The binder covers a patch of an archaeal ParB/Sulfiredoxin domain-containing protein where helices present basic side chains beside a methionine and a tryptophan, and a nearby loop offers nonpolar side chains and backbone for hydrogen bonding.

Target: MSGPSPARHILIAPDRGHGVQLGPTLVNLSELHPHEATNPNRVKKSTHMHVRWGAMRSRVIVDAKDHIVIDGHHRLAVAHRLGLQCVPVLLVDPAELRVERRGSHAPLTHAEVVAHVRQRGVMPARSTKYALDGLDVACDVPLDRLRHLAGGSL

Starting minibinder, 92 residues: MRRRRLSLEELREMLEGSGLGYVWDILEYLAENLSDETIRRVVEEEVDDEPFEDILHAIAYEVSGSRRRLSEEDKVELLRAIAEEIRRQRRR

Computed backbone of the complex, before any changes:
């Protein structure tokens, strides 16, 4: 086990495993479908943060079947605002997703969220609460990489 | 794995330099009004599904190397630790 190393550039250039083969999955913005509206002031603050960081450091969580965005709506909005082509994602099996209505805790299923998005578009901001504890969300993908399509079409 | 400790001065400077001074203001509010109820309210209202959550993930990665999405209890513990450290430094 190697000892700790200085974290000189962790916030700017985080730990890279084995070059490009270990990078997070990237998905083009056109393939992603948000399920909740965003808060414009939060999008603005998050945009300033990402520009200063020069990187996206948390994966957008996306269901693997329908590409519905589960978490990371503000990061997706930042990507659109900055003219990026893709975002780093964590694909999750929709069978494992558990959700409820925020506030009331009323029952809700992921299938109902998908149906709502397909029929009506996004739900109001902060309408849902998904159980997402423990998912492997950290990354560090330079914004310059995200200006290109995920599939390598430049 | 161990990462370096993130000093409160460095945290404040990073937040303010990134246009996120409101996060530091919330941390100071927690230090002044520290209680389990107040922390949990902040988690629900200011952290979950907000850019603040990304900051907490970055802090957790910096201080412990954790790549995992934080649970509600993890967020409570992290905020309590930061708030307690702010209080401690004010008493020195």
């Amino acid at each position: 086990m190697s000892g700790p190393s200085p974290a000189r550039h962790i916030l700017i250039a985080p730990d890279r495993g084995h070059g490009v083969q270990l990078g997070p999955t990237l998905v083009n913005l056109s393939e992603l479908h948000p399920h909740e509206a965003t808060n414009p002031n939060r999008v603005k603050k998050s945009t300033h943060m990402h520009v200063r960081w020069g990187a996206m450091r948390s994966r957008v969580i996306v269901d693997a079947k329908d590409h519905i965005v589960i978490d990371g709506h503000h990061r997706l909005a930042v990507a659109h605002r900055l003219g990026l082509q893709c975002v780093p994602v964590l694909l999750v099996d929709p069978a494992e997703l558990r959700v409820e209505r925020r506030g009331s805790h009323a029952p809700l299923t992921h299938a109902e969220v998908v149906a709502h998005v397909r029929q009506r578009g996004v739900m109001p901001a902060r309408s849902t609460k998904y159980a997402l504890d423990g998912l492997d969300v950290a990354c560090d993908v330079p914004l310059d990489r995200l200006r290109h399509l995920a599939g390598g079409s430049l | 794995m161990r990462r370096r400790r993130l000093s409160l001065e460095e945290l404040r400077e990073m937040l303010e330099g990134s246009g996120l001074g409101y996060v530091w203001d919330i941390l100071e509010y927690l230090a002044e009004n520290l209680s389990d109820e107040t922390i949990r309210r902040v988690v629900e209202e200011e952290v979950d599904d907000e850019p603040f959550e990304d900051i907490l993930h970055a802090i957790a990665y910096e201080v412990s190397g954790s790549r995992r999405r934080l649970s509600e209890e993890d967020k409570v513990e992290l905020l309590r630790a930061i708030a307690e450290e702010i209080r401690r430094q004010r008493r020195r």

All structures and effects on binding here are computed predictions, not measurements. Each variant carries one binder mutation and is compared with the parent, the best design so far.

## Glu44 to Gln

Problem: Should I worry about mutating Glu44 to Gln?

Solution: No, predicted binding stays about the same. This helix 3 residue hydrogen bonds to target Arg126 through its backbone, which either side chain allows. The parent stays.

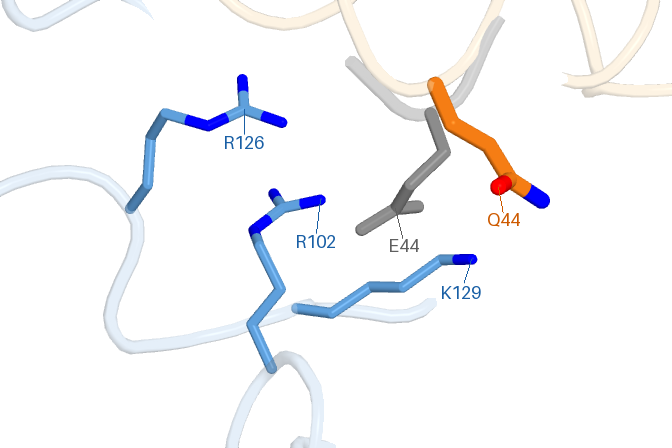
Glu44 to Gln, with the old side chain gray, the new one orange, and target Arg102, Arg126 and Lys129 blue. In every panel, a dashed line is a polar contact in that particular model; the discussion ignores those that don't recur across predictions.

## Glu46 to Trp

Problem: Which binds more strongly, the Glu46 to Trp variant or the parent?

Solution: The parent is predicted to, and is kept. Neither side chain at this helix 3 position holds a steady contact, but the binder shifts. Its Glu44 and Asp48 lose backbone hydrogen bonds to target Arg126, and its Glu50 nears the like-charged target Asp71. New salt bridges from binder Asp48 and Asp49 apparently fail to compensate.

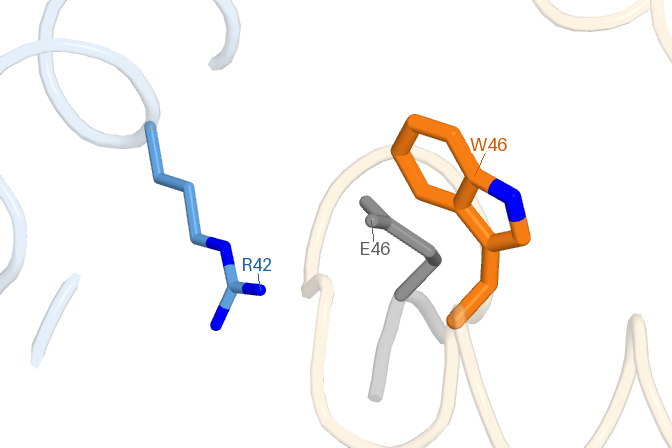
Glu46 to Trp beside target Arg42.

## Ala58 to Tyr

Problem: Does Ala58 to Tyr cost any binding?

Solution: No, it gains predicted binding and becomes the parent. From helix 4, alanine only grazes target Trp53, whereas tyrosine rests against both Trp53 and Arg57. Its broad ring probably covers surface that a methyl group cannot reach.

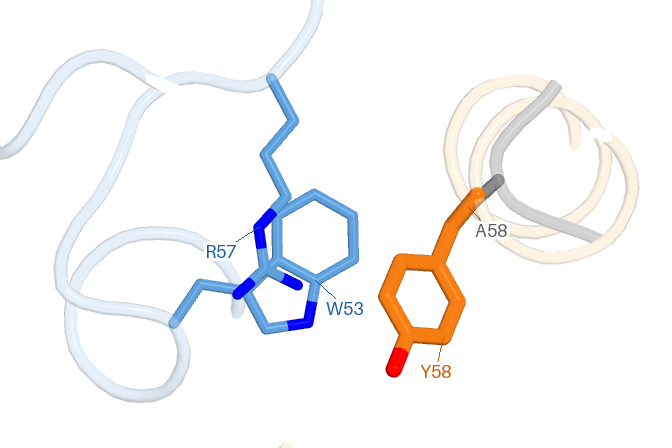
Ala58 to Tyr with target Trp53 and Arg57.

## Arg69 to Ile

Problem: Can you tell me whether binding strengthens or weakens with Arg69 to Ile?

Solution: It is predicted to weaken, so arginine stays. This loop residue keeps its backbone hydrogen bonds with target Gly134 and Leu135 and its packing against Leu132 and Val137. It adds contact with target Asp133 but loses the salt bridge to Asp71, and the binder shifts. Isoleucine's branching close to the backbone may fit poorly here.

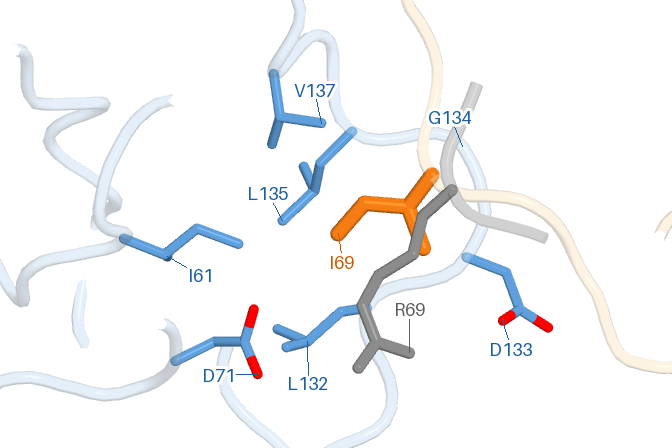
Arg69 to Ile with target Asp71, Leu132, Asp133 and Val137.

## Asp49 to Gln

Problem: Frankly, is Asp49 to Gln bad news for binding?

Solution: No, predicted binding rises, and the mutation is carried forward. In the loop before helix 4, aspartate forms salt bridges with target Arg42, Arg102 and Arg126 but lies near the negative Asp71. Glutamine hydrogen bonds to target Arg42 and lies against it and Arg126.

As the binder resettles, its Glu46 gains a salt bridge to target Arg42, and its Glu50 a hydrogen bond to the backbone of target His73. These gains and the relieved repulsion plausibly outweigh the lost salt bridges.

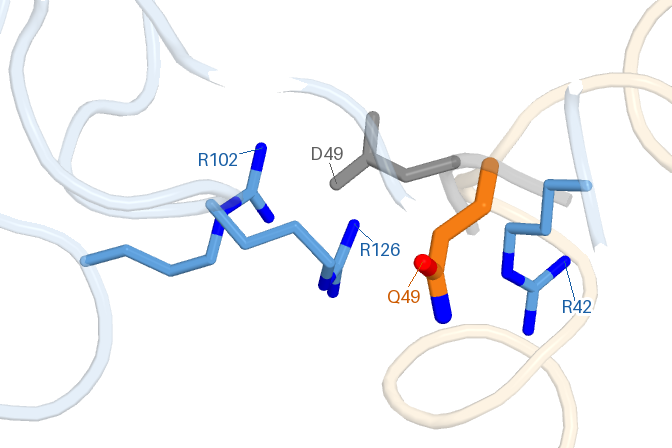
Asp49 to Gln among target Arg42, Arg102 and Arg126.

## Glu50 to Lys

Problem: How does the Glu50 to Lys variant compare with the parent in affinity?

Solution: It is predicted to fall far short, and is dropped. This loop glutamate nestles against target Gly72 and His74, hydrogen bonds to the backbone of His73, His74 and Arg75, and forms a salt bridge with Arg75. Lysine loses all of this and merely brushes target Arg42. The binder moves, and its Asp48 loses a salt bridge to target Arg102. Backbone NH groups beside an arginine likely make a site that suits a carboxylate and rejects a positive charge.

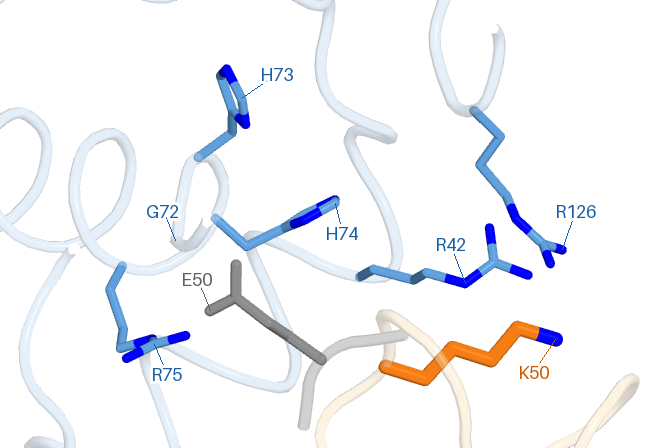
Glu50 to Lys with target Arg42, Gly72, His73, His74 and Arg75.

## Glu46 to Asp

Problem: Is Glu46 to Asp cause for concern?

Solution: No, it leaves modelled binding about level. The shorter acid still pairs with target Arg42, though binder Glu50 loses its bond to the backbone of target His73. The parent stays.

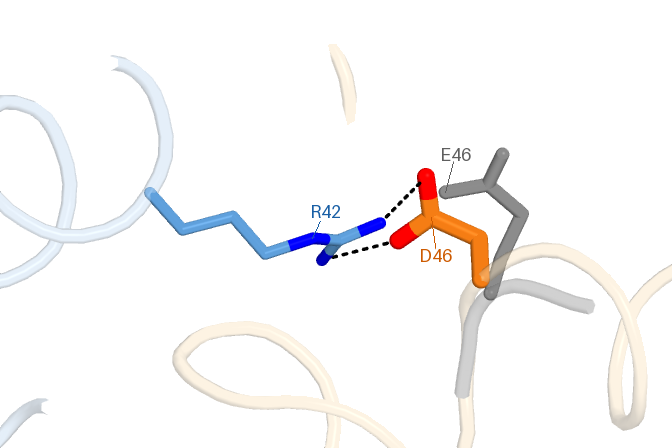
Glu46 to Asp beside target Arg42.

## Arg69 to Gln

Problem: Which ranks higher for binding, Arg69 to Gln or the parent?

Solution: Neither; the predictions look equivalent, and arginine remains. Glutamine gives up the salt bridge to target Asp71, keeps the backbone bonds and adds packing against target Asp133 and Leu135. The bridge thus seems dispensable, and its loss alone is unlikely to explain the isoleucine result.

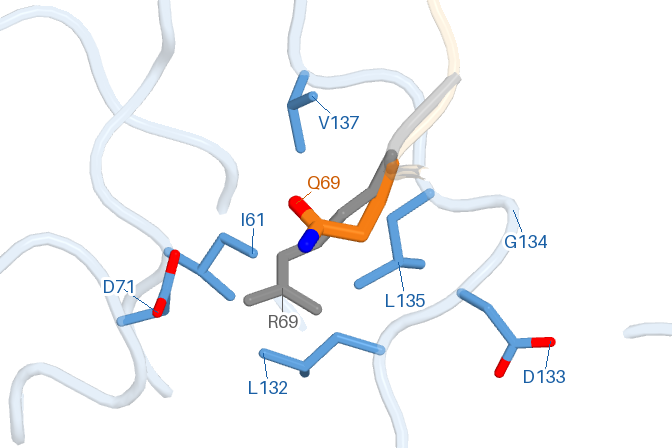
Arg69 to Gln with target Asp71, Asp133 and Leu135.

## Asp54 to His

Problem: Does Asp54 to His cost us anything?

Solution: Yes, predicted binding weakens, so aspartate stays. On helix 4, histidine still touches target Met49 but replaces the salt bridge to Arg75 with packing and a hydrogen bond. Binder Glu50 also loses contact with target Gly72 and His73, and binder Ile55 with target Met49. A bulkier, mostly neutral ring probably partners the arginine less well and unsettles its neighbours.

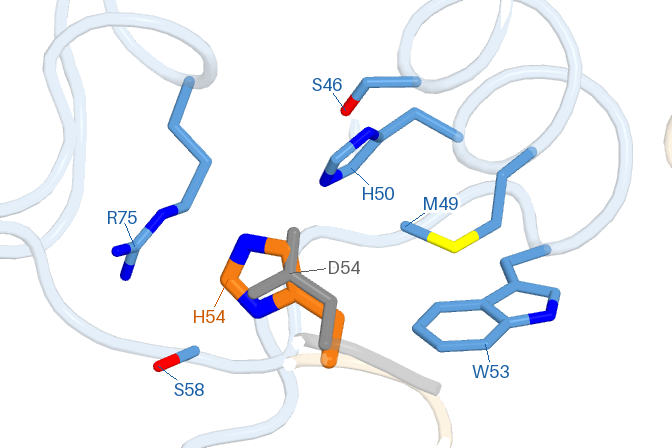
Asp54 to His with target Met49, Trp53 and Arg75.

## Val63 to Leu

Problem: Does binding rise or fall with Val63 to Leu?

Solution: Most likely neither, as computed. Neither residue makes lasting target contact from this spot on helix 4, and binder Leu20 parts from target Lys45 without evident cost. Valine stays.

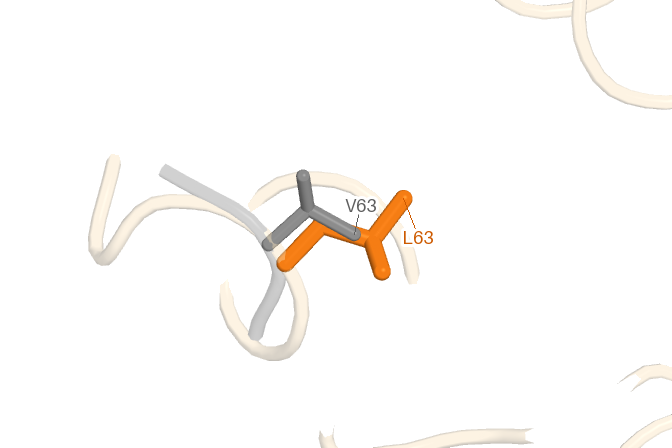
Val63 to Leu, with the old binder laid onto the new pose and no target residue close enough to draw.

## Arg69 to Phe

Problem: Plainly put, is Arg69 to Phe bad news?

Solution: No, predicted binding improves, making this the new parent. Phenylalanine loses the salt bridge but preserves the backbone bonds and extends packing from target Leu132 and Val137 to Ile61, Asp71, Asp133 and Leu135. A flat ring seems to fill this largely nonpolar site better than arginine, glutamine or isoleucine. The gain comes even though binder Leu20 and Asp54 lose contact with target Lys45 and Met49, respectively.

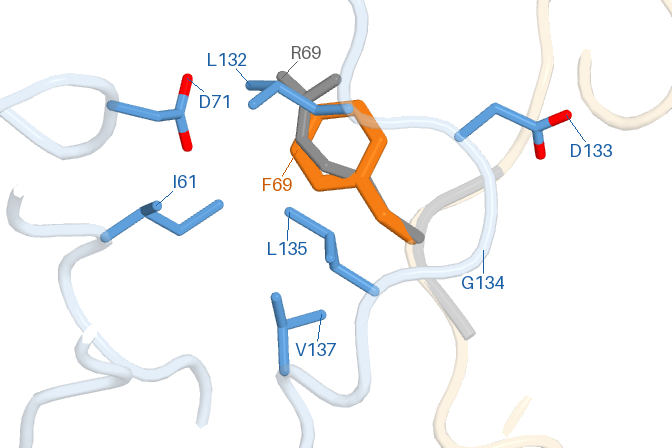
Arg69 to Phe, with the old binder laid onto the new pose, near target Ile61, Asp71, Leu132, Leu135 and Val137.

## Arg3 to Gln

Problem: How does affinity with Arg3 to Gln compare with the parent's?

Solution: It matches closely in the prediction, and the parent stays. Neither residue steadily engages the target from the binder's opening loop. The pose changes and binder Asp48 gains a salt bridge to target Lys129, to no clear benefit.

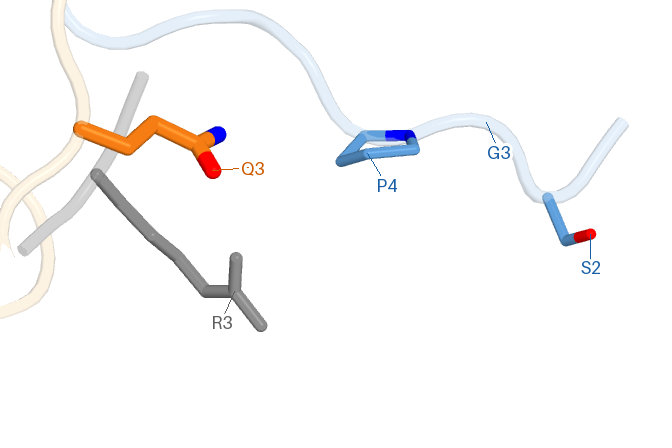
Arg3 to Gln with target Ser2, Gly3 and Pro4.

## Phe69 to Asn

Problem: Should I worry about mutating Phe69 to Asn?

Solution: Yes, binding is predicted to worsen, so phenylalanine is kept. Asparagine retains the backbone pairing and adds a hydrogen bond to the backbone of target Leu132, but no longer lies against Ile61, Asp71 or Asp133. Filling the site apparently matters more than the added bond.

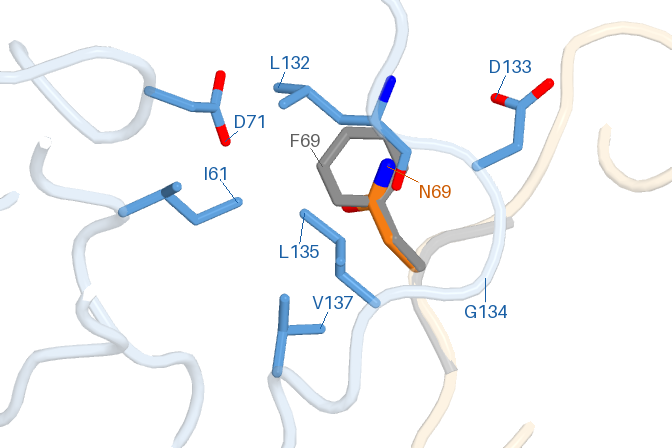
Phe69 to Asn with target Ile61, Asp71, Leu132 and Asp133.

## Arg3 to Lys

Problem: Which binds more strongly, Arg3 to Lys or the parent?

Solution: They are predicted to be about equal. The mutation conserves charge at a position with no stable target contact before or after, and is not carried forward.

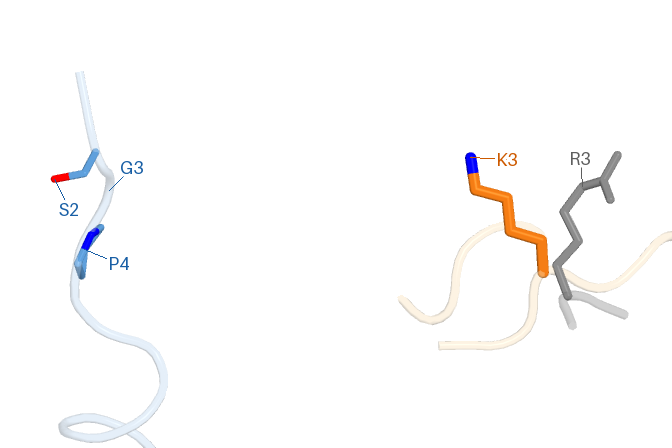
Arg3 to Lys with target Ser2, Gly3 and Pro4.

## Leu70 to Phe

Problem: Does Leu70 to Phe cost any binding?

Solution: No, computed binding holds, and the parent stays. Both loop residues only skim target Asp133. Binder Ser18, Glu44 and Tyr58 gain polar contacts while binder Ile55 leaves target Met49, with little net effect.

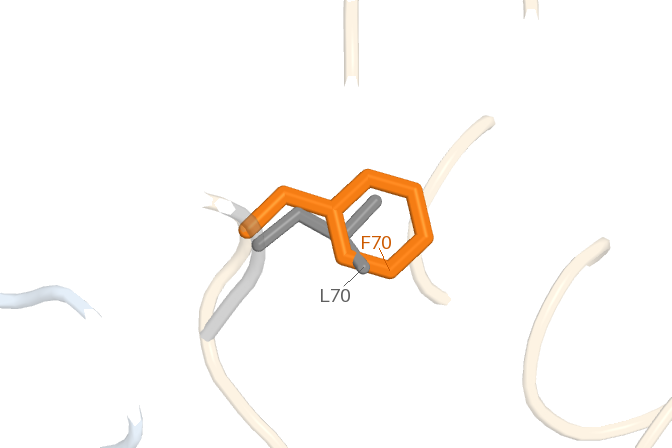
Leu70 to Phe, with no target residue close enough to draw.

## Val63 to Leu alongside Phe69

Problem: Now that the parent carries Phe69, does the Val63 to Leu variant hold the target more tightly or more loosely?

Solution: Again neither, by prediction. The position still has no steady partner on the target, and valine remains.

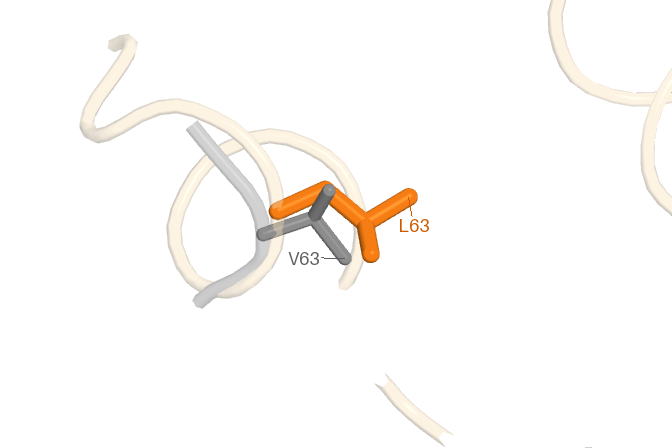
Val63 to Leu, with no target residue close enough to draw.

## What this target wants

The best design combines Ala58 to Tyr, Asp49 to Gln and Arg69 to Phe. It is predicted to bind far better than the start, with a confidently modelled interface.

Final binder: MRRRRLSLEELREMLEGSGLGYVWDILEYLAENLSDETIRRVVEEEVDQEPFEDILHYIAYEVSGSRRFLSEEDKVELLRAIAEEIRRQRRR

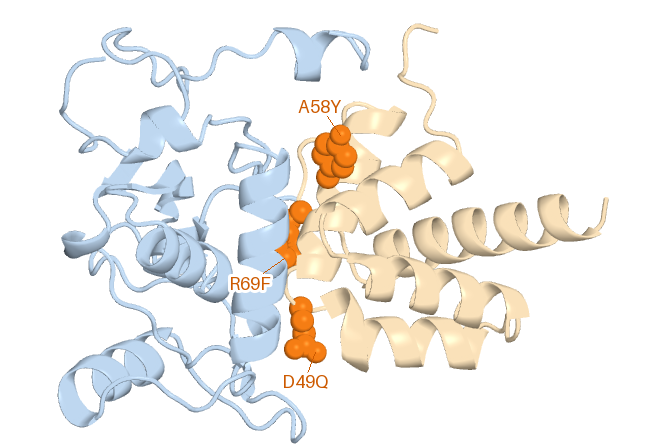
The final complex, with the target pale blue, the binder pale orange, and binder Gln49, Tyr58 and Phe69 as orange spheres.

The predictions favor acids at binder positions 50 and 54, facing target Arg75, with Glu50 also gripping the adjacent target backbone. At binder position 49, where an acid sits near target Asp71, they prefer neutral glutamine. They favor aromatic rings at two binder sites: Tyr58 against target Trp53 and Arg57, and Phe69 among target Ile61, Leu132, Leu135 and Val137, its backbone paired with the target loop.

They argue against lysine at binder position 50 above all, and against histidine at 54, tryptophan at 46, and isoleucine or asparagine at 69. Either acid serves at 46, and the mutations tried at 3, 44, 63 and 70 make little predicted difference.